Mutational analysis of a minibinder against a DUF2513 domain-containing protein

The target was a DUF2513 domain-containing protein.

Target sequence: MKLNHDCVRSVLLYLEEEMGLRSVLFASEIELEEYEMNDILYTVEKLSEAGFLNCISASDLNRTDYSIRSITWIGHQFLDNIRDENVFKEVKTTVFEKVGSASLLILSELTREFIMKKLGL

Starting binder sequence: SPAEFARQLQRVGRDSLDAAERNGKSDDEVEEAIKELARTGSPEQRAFARFLLNTVRAQREERRRQ

Modelled complex:
């Protein structure tokens, strides 16, 4: 399945609004009209792998589900970065859609080199 | 992927702050370097640097509280 980046943002905003202290929400209970449940489930899985969500698998033999306990600190930082729709559209088109995993590693190493050079190192 | 993007931001941020500390450079100098890349980079570099700046600021705050 292909990750839907709009669904990523929508899920994070939904969880921020719907989850309180000590809340538990199942991914199957997320109500976003724009997306099919398989897209939502896949999005939650990938956000958990990214360390954005604190999830426990609630899957069984015949169905996939996740118990979502919280948005993590890193998840909140990421959400704050993409909360502005124009900022999100820019990063989506310049990085998420254009830069694959190998190119992202190269981008990150070039950035690290730039910083080290500016520090005189 | 957003997952890998976030991991790389965390790694580069921590590596940069650690390198500055080991070499007697300030955390402010790290942020200024990131700001420069955010102004002068390719579109991809600018987007990465913008997120990295926020990541480094959060990492600095976390270190101050410990």
């Amino acid at each position: 399945m292909k990750l839907n980046h709009d669904c990523v943002r929508s899920v994070l905003l939904y969880l921020e609004e719907e989850m309180g202290l000590r809340s538990v929400l199942f991914a199957s209970e997320i109500e976003l009209e724009e997306y099919e449940m398989n897209d939502i489930l896949y999005t939650v899985e990938k956000l958990s792998e990214a360390g954005f969500l604190n999830c426990i698998s609630a899957s069984d033999l015949n169905r996939t589900d996740y118990s979502i306990r919280s948005i993590t600190w890193i998840g909140h930082q990421f959400l704050d970065n993409i909360r502005d729709e124009n900022v999100f559209k820019e990063v989506k088109t310049t990085v998420f859609e254009k830069v694959g995993s190998a190119s992202l590693l190269i981008l990150s190493e070039l950035t690290r080199e730039f910083i080290m050079k500016k520090l005189g190192l | 992927s957003p997952a890998e993007f976030a991991r790389q931001l965390q790694r580069v941020g921590r590596d940069s702050l650690d390198a500055a500390e080991r070499n007697g450079k300030s955390d402010d100098e790290v942020e200024e370097a990131i700001k420069e890349l955010a102004r002068t980079g390719s579109p991809e570099q600018r987007a990465f640097a913008r997120f990295l700046l926020n990541t480094v600021r959060a990492q600095r705050e976390e270190r101050r509280r410990q």

All structures and effects on binding came from a structure prediction model, so they are plausible estimates rather than measurements.

Round 1 changed D to K at position 15, in the binder's first helix, where the aspartate only grazed target R112 and M116. Predicted binding was essentially unchanged, and the starting design remained the parent sequence. The lysine rested against target R112 despite their like charges, which suggested little sensitivity to charge here.

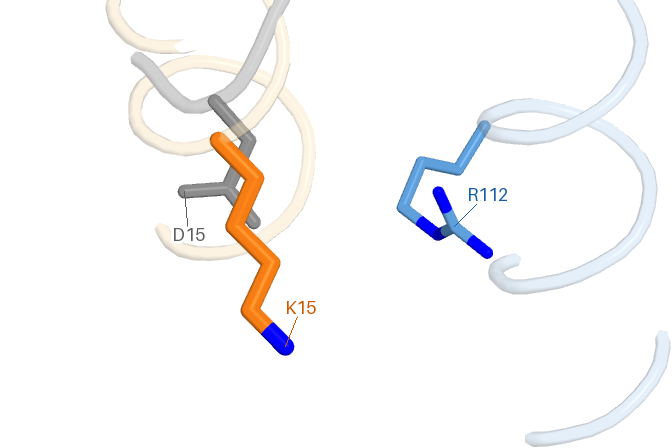
D to K at position 15 beside target R112, with the old side chain in gray, the new one in orange and the target in blue. Only one of the repeated predictions is pictured each time, with dashes for its possible hydrogen bonds; only those that persist from model to model count as bonds in the text.

Round 2 changed Q to E at position 45, a third-helix residue lying against target L107. The modelled interaction was about as strong as before. Glutamate kept the L107 contact, probably because it is so close to glutamine in size and shape.

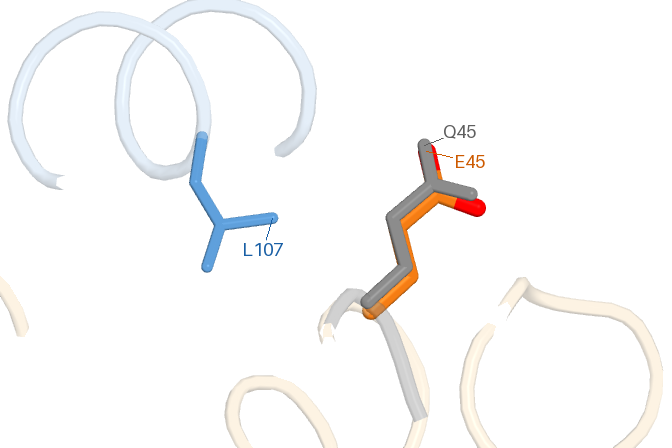
Q to E at position 45, with target L107.

In round 3, the mutation was F to K at position 5, whose ring reached from the first helix to target V91, V95, F96 and L104. Predicted affinity was far lower. The model could not place the binder with confidence, so no new contacts could be assigned. A likely cause was the cost of putting a charged group into a hydrophobic pocket in place of an aromatic ring.

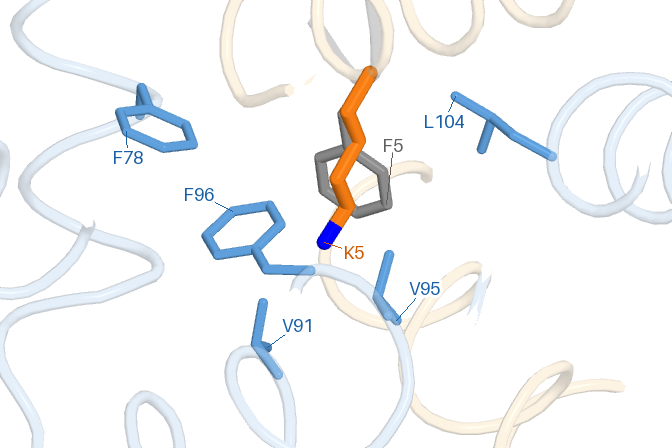
F to K at position 5, with target F78, V91, V95, F96 and L104.

Round 4 changed F to V at position 48, in the third helix, where the ring contacted target L107, S108 and T111. Predicted binding stayed about level. Valine still reached L107 and T111, although binder Q8 and R11 lost their hydrogen bonds to target S108. A smaller hydrophobic residue appeared to be sufficient.

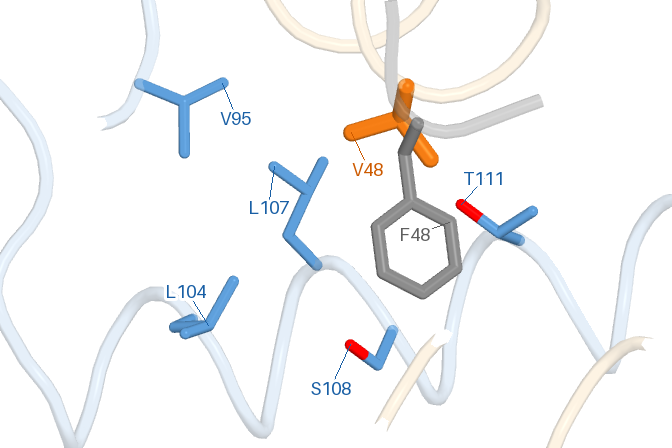
F to V at position 48, with target V95, L104, L107, S108 and T111.

Round 5 introduced A to V at position 3, near the start of the first helix and against target A50. There was no appreciable change in predicted affinity. Valine touched the same residue, and its extra bulk apparently found nothing more to cover.

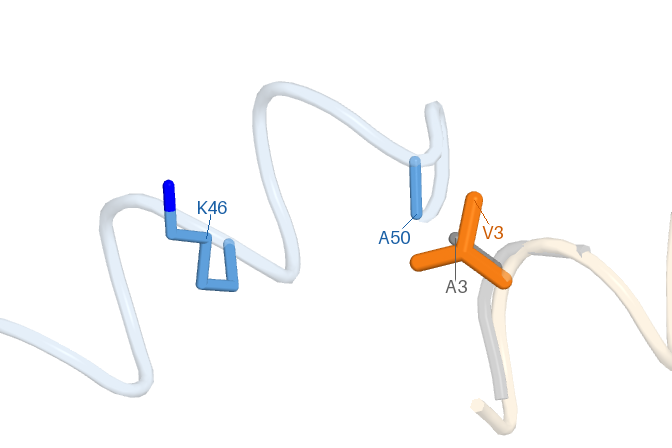
A to V at position 3, near target K46 and A50.

Round 6 changed R to E at position 11. This first-helix arginine formed a hydrogen bond to target S108 and a salt bridge with E109, but sat close to the positive R112. The modelled interaction held steady. Glutamate formed a salt bridge with target R112 instead, so one favorable pairing had probably replaced another on a surface offering both charges.

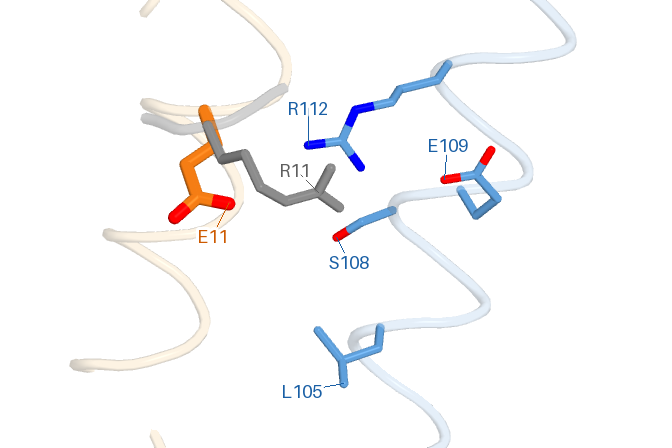
R to E at position 11, with target L105, S108, E109 and R112.

Round 7 tested T to I at position 40, a second-helix site with no consistent target contact. Predicted binding was about the same. Isoleucine reached target F114, but this added hydrophobic contact seemed to contribute little.

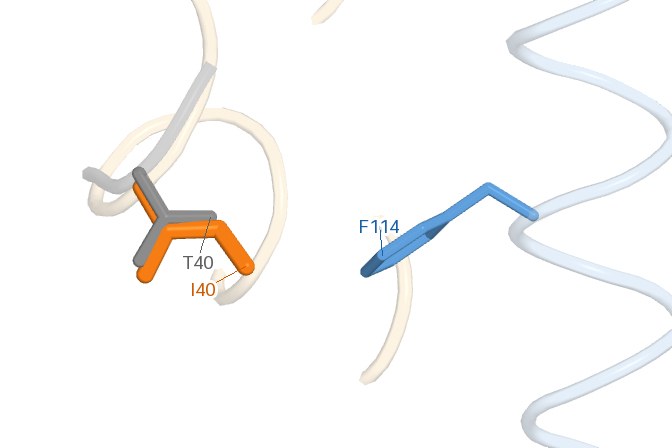
T to I at position 40, beside target F114.

In round 8, the mutation was L to R at position 37, where the second helix met target T111 and F114. Predicted affinity hardly moved, leaving the starting design as the parent sequence. Arginine lost T111 but stayed against F114, perhaps because its aliphatic stem could partly stand in for leucine.

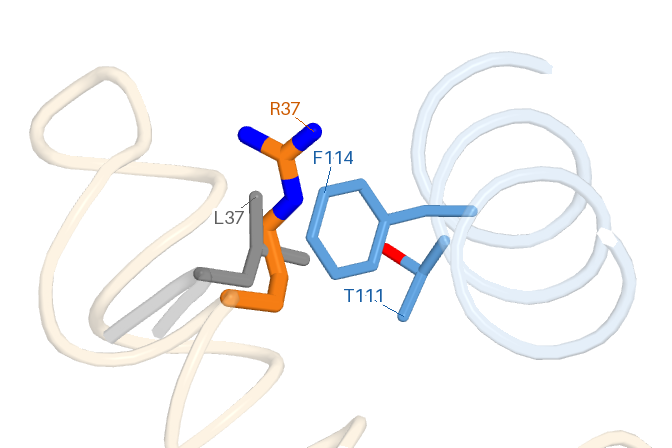
L to R at position 37, with target T111 and F114.

Round 9 combined A to Q at position 6, N to H at position 23 and E to Q at position 44. In the first helix, A6 touched target F52 and N23 touched target L121. In the third, E44 contacted target L107 and formed a salt bridge with K98. Predicted binding was improved, and all three mutations entered the parent sequence. Q6 now reached target I74 as well as F52, H23 kept the L121 contact, and Q44 kept L107 without the salt bridge. The longer reach at position 6 may have helped, but this round did not separate the mutations.

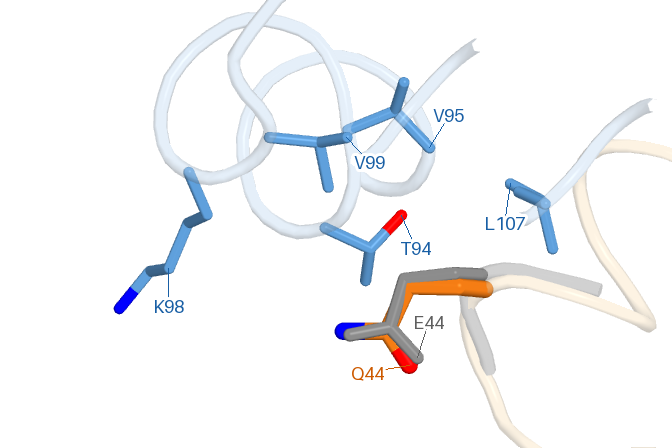
E to Q at position 44, with target T94, V95, K98, V99 and L107.

Round 10 changed A to V at position 47, a third-helix residue in only marginal contact with target T94 and V95. The modelled interaction got stronger, and the mutation was carried forward. Valine fitted against target E90, V91, T94 and V95, probably filling space that alanine had left open. Binder Q44 also gained contact with target T94, and binder E62 formed a hydrogen bond to target W73.

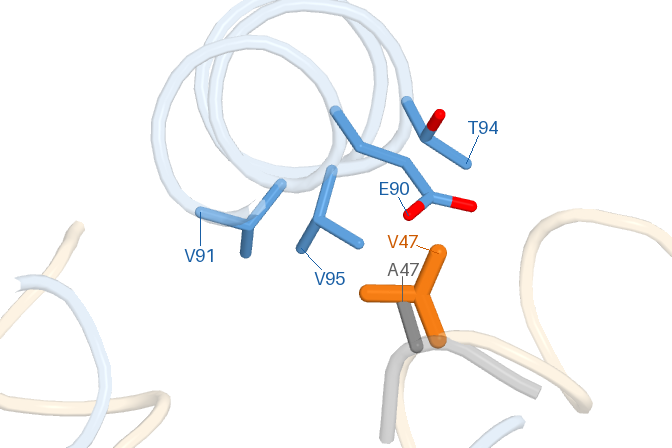
A to V at position 47, with target E90, V91, T94 and V95.

Round 11 was a reversion, Q to A at position 6, where glutamine by then contacted target F52, I74 and F78. Predicted affinity was lower, so Q6 stayed. Alanine kept F52 and F78 but fell short of I74. This isolated a contribution from Q6, plausibly through its length, while leaving the value of binder H23 and Q44 unresolved.

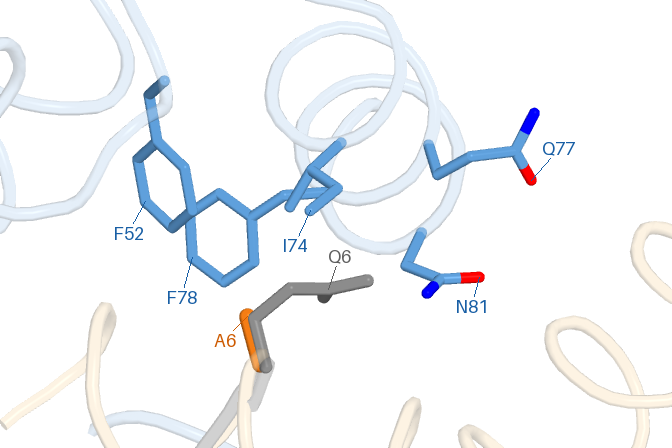
Q to A at position 6, with target F52, I74, Q77, F78 and N81.

Round 12 changed F to W at position 5, in the pocket formed by target V91, V95, F96 and L104. Predicted binding was reduced. Tryptophan touched the same residues, so its own contacts did not explain the result, although the distant hydrogen bond from binder E62 to target W73 was lost. Together with the lysine variant, this suggested a pocket selective for size and shape as well as hydrophobicity.

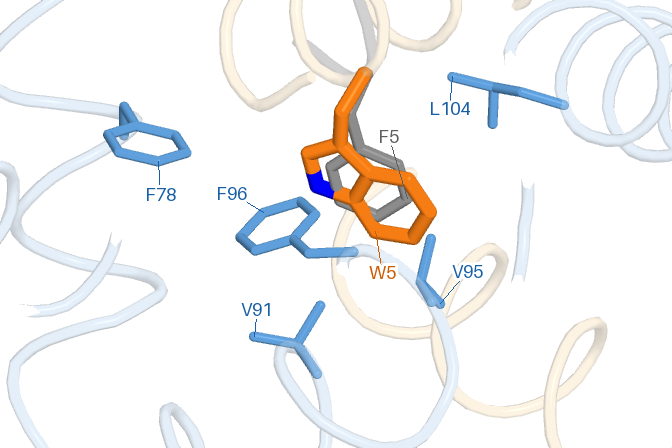
F to W at position 5, with target F78, V91, V95, F96 and L104.

Round 13 changed F to A at position 51, where the ring extended from the third helix to target N81, I82, V87 and V91. The modelled interaction got much stronger, and A51 joined the parent sequence. Alanine only brushed N81, while binder F48 gained contact with target L104 and binder E62 lost its hydrogen bond to target W73. These contacts did not account for so large a gain. One possibility was that the ring had crowded the interface and kept neighboring residues from settling against the target.

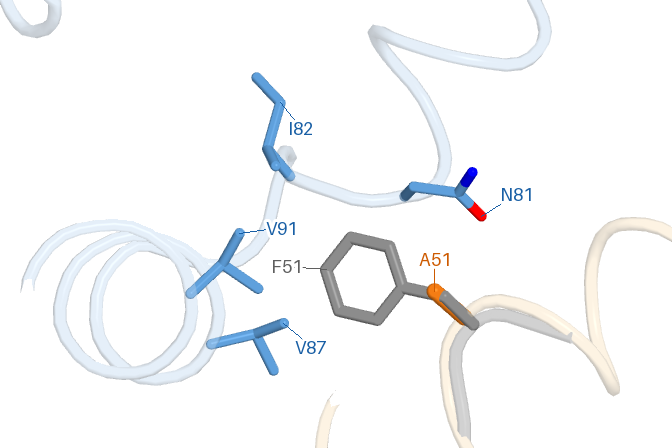
F to A at position 51, with target N81, I82, V87 and V91.

Round 14 combined Q to T at position 8, A to E at position 19 and K to R at position 25. In the first helix, Q8 was hydrogen-bonded to target S108 and A19 touched target M116, while K25 in the following loop lay against target L119. Predicted affinity was lower, and the set was dropped. T8 contacted target L104 instead of S108, E19 stayed on M116, and R25 added a hydrogen bond to the L119 backbone. Binder F5 lost contact with target L104, and binder R11 lost its salt bridge with target E109. Either these losses or the new charge beside methionine could have been responsible, but no mutation was isolated.

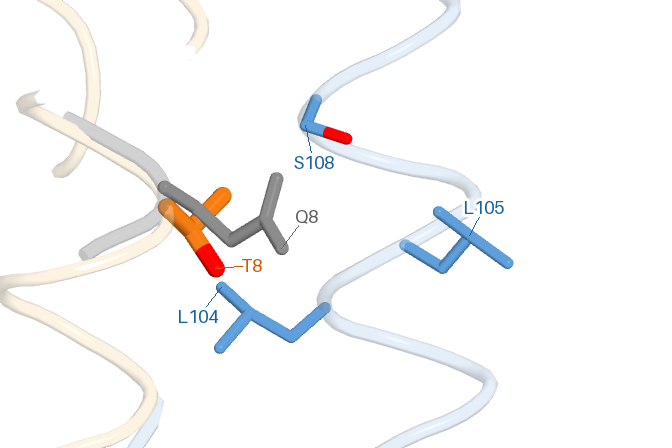
Q to T at position 8, with target L104, L105 and S108.

Round 15 tested Q to V at position 6. In the current parent sequence, glutamine touched target F52 and F78 and formed a hydrogen bond to N81. Predicted binding was greatly reduced. Valine kept both aromatic contacts but could not make the hydrogen bond, and a new one from binder N54 to target N81 evidently did not compensate. As with alanine, a short nonpolar side chain seemed inadequate, and valine's branching may also have suited the helix poorly.

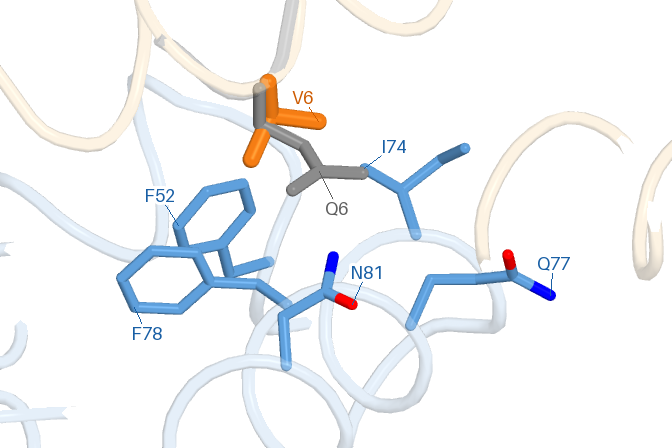
Q to V at position 6, with target F52, I74, Q77, F78 and N81.

Round 16 combined S to Q at position 1, L to S at position 37 and R to F at position 50. The terminal S1 lay at the fringe of target F96 and L104, L37 covered target T111 and F114, and R50 in the third helix formed a salt bridge with target E90. The modelled interaction got far weaker. Q1 made only glancing contacts, S37 kept F114 alone, and F50 exchanged the salt bridge for contact with target V87. Binder E36 also lost its salt bridge with target K118. Lost charge pairing and thinner hydrophobic coverage were plausible causes, though their shares could not be assigned.

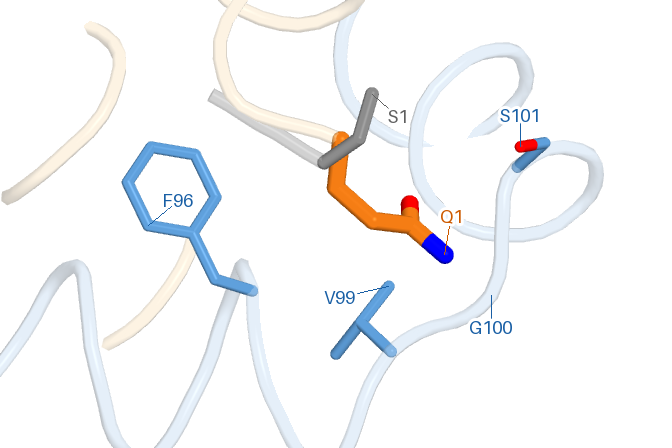
S to Q at position 1, near target F96, V99, G100 and S101.

In round 17, the mutation was Q to D at position 10, a first-helix residue that now touched target I74 and formed a hydrogen bond to Q77. The result was lower predicted affinity. Aspartate made only faint contact with either residue, probably because it was too short. Binder Q6 gained contacts with both, apparently without making up the loss.

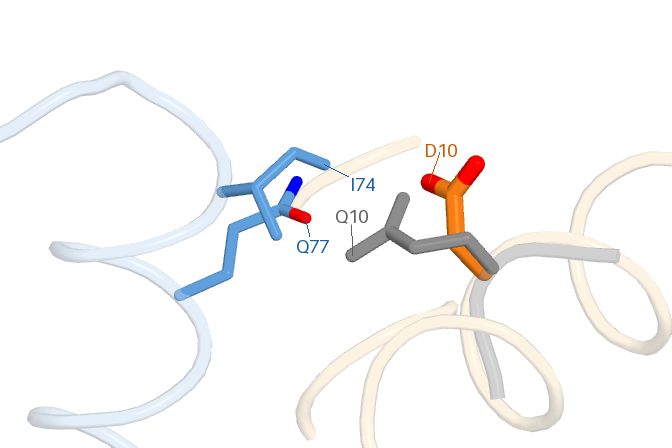
Q to D at position 10, with target I74 and Q77.

Round 18 changed L to F at position 52, a third-helix residue just within reach of target T111 and I115. Predicted binding was reduced, and the parent sequence was retained. Phenylalanine made fuller contact with both residues, so the contacts did not explain the outcome. The larger ring may have disturbed the fit between the binder's own helices.

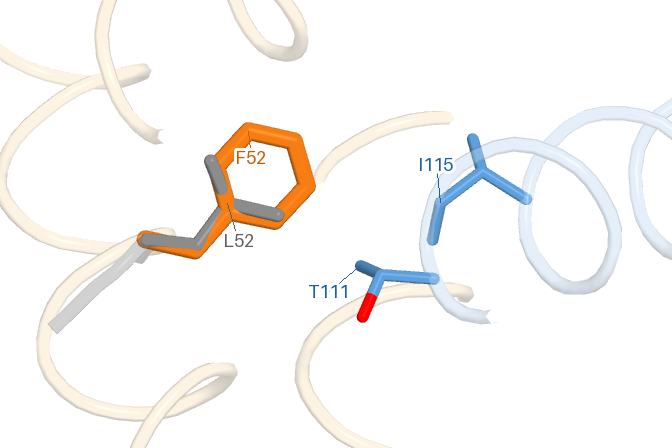
L to F at position 52, with target T111 and I115.

The best design was the one obtained in round 13, with far higher predicted affinity than the starting design and a confidently modelled interface. It carried A to Q at position 6, N to H at position 23, E to Q at position 44, A to V at position 47 and F to A at position 51.

Final binder sequence: SPAEFQRQLQRVGRDSLDAAERHGKSDDEVEEAIKELARTGSPQQRVFARALLNTVRAQREERRRQ

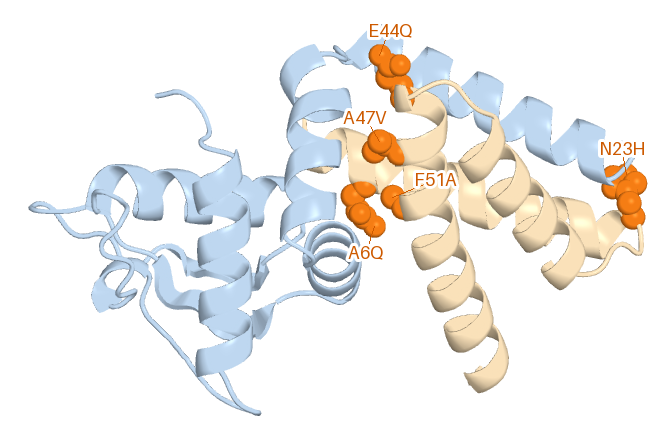
The final complex, with the target in pale blue, the binder in pale orange and the side chains that differ from the start as orange spheres.

Overall, the predictions favored side chains sized to their sites. At binder position 5, phenylalanine suited the hydrophobic pocket of target V91, V95, F96 and L104 better than lysine or tryptophan. Long, neutral polar side chains were preferred at positions 6 and 10, where glutamines combined hydrophobic contact with hydrogen bonds to target N81 and Q77, respectively. In the third helix, the model favored valine at position 47, against the target stretch from E90 to V95, and a small residue at position 51, near target N81.

Binder V30, A33, I34, L37 and F48 provided hydrophobic coverage along the target helix running through L107, T111, I115 and L119. The salt bridges from binder E36 and R50 to target K118 and E90, and the hydrogen bond from binder Q8 to target S108, may be worth keeping, but the evidence came from combined mutations, and that hydrogen bond was lost without penalty in round 4. Positions 3, 11, 15, 37, 40, 45 and 48 each tolerated the single mutation tested on the starting design, without predicted benefit. The predictions argued against a charge at position 5, shorter side chains at positions 6 and 10, and aromatic bulk at positions 51 and 52, even where that bulk increased contact with the target.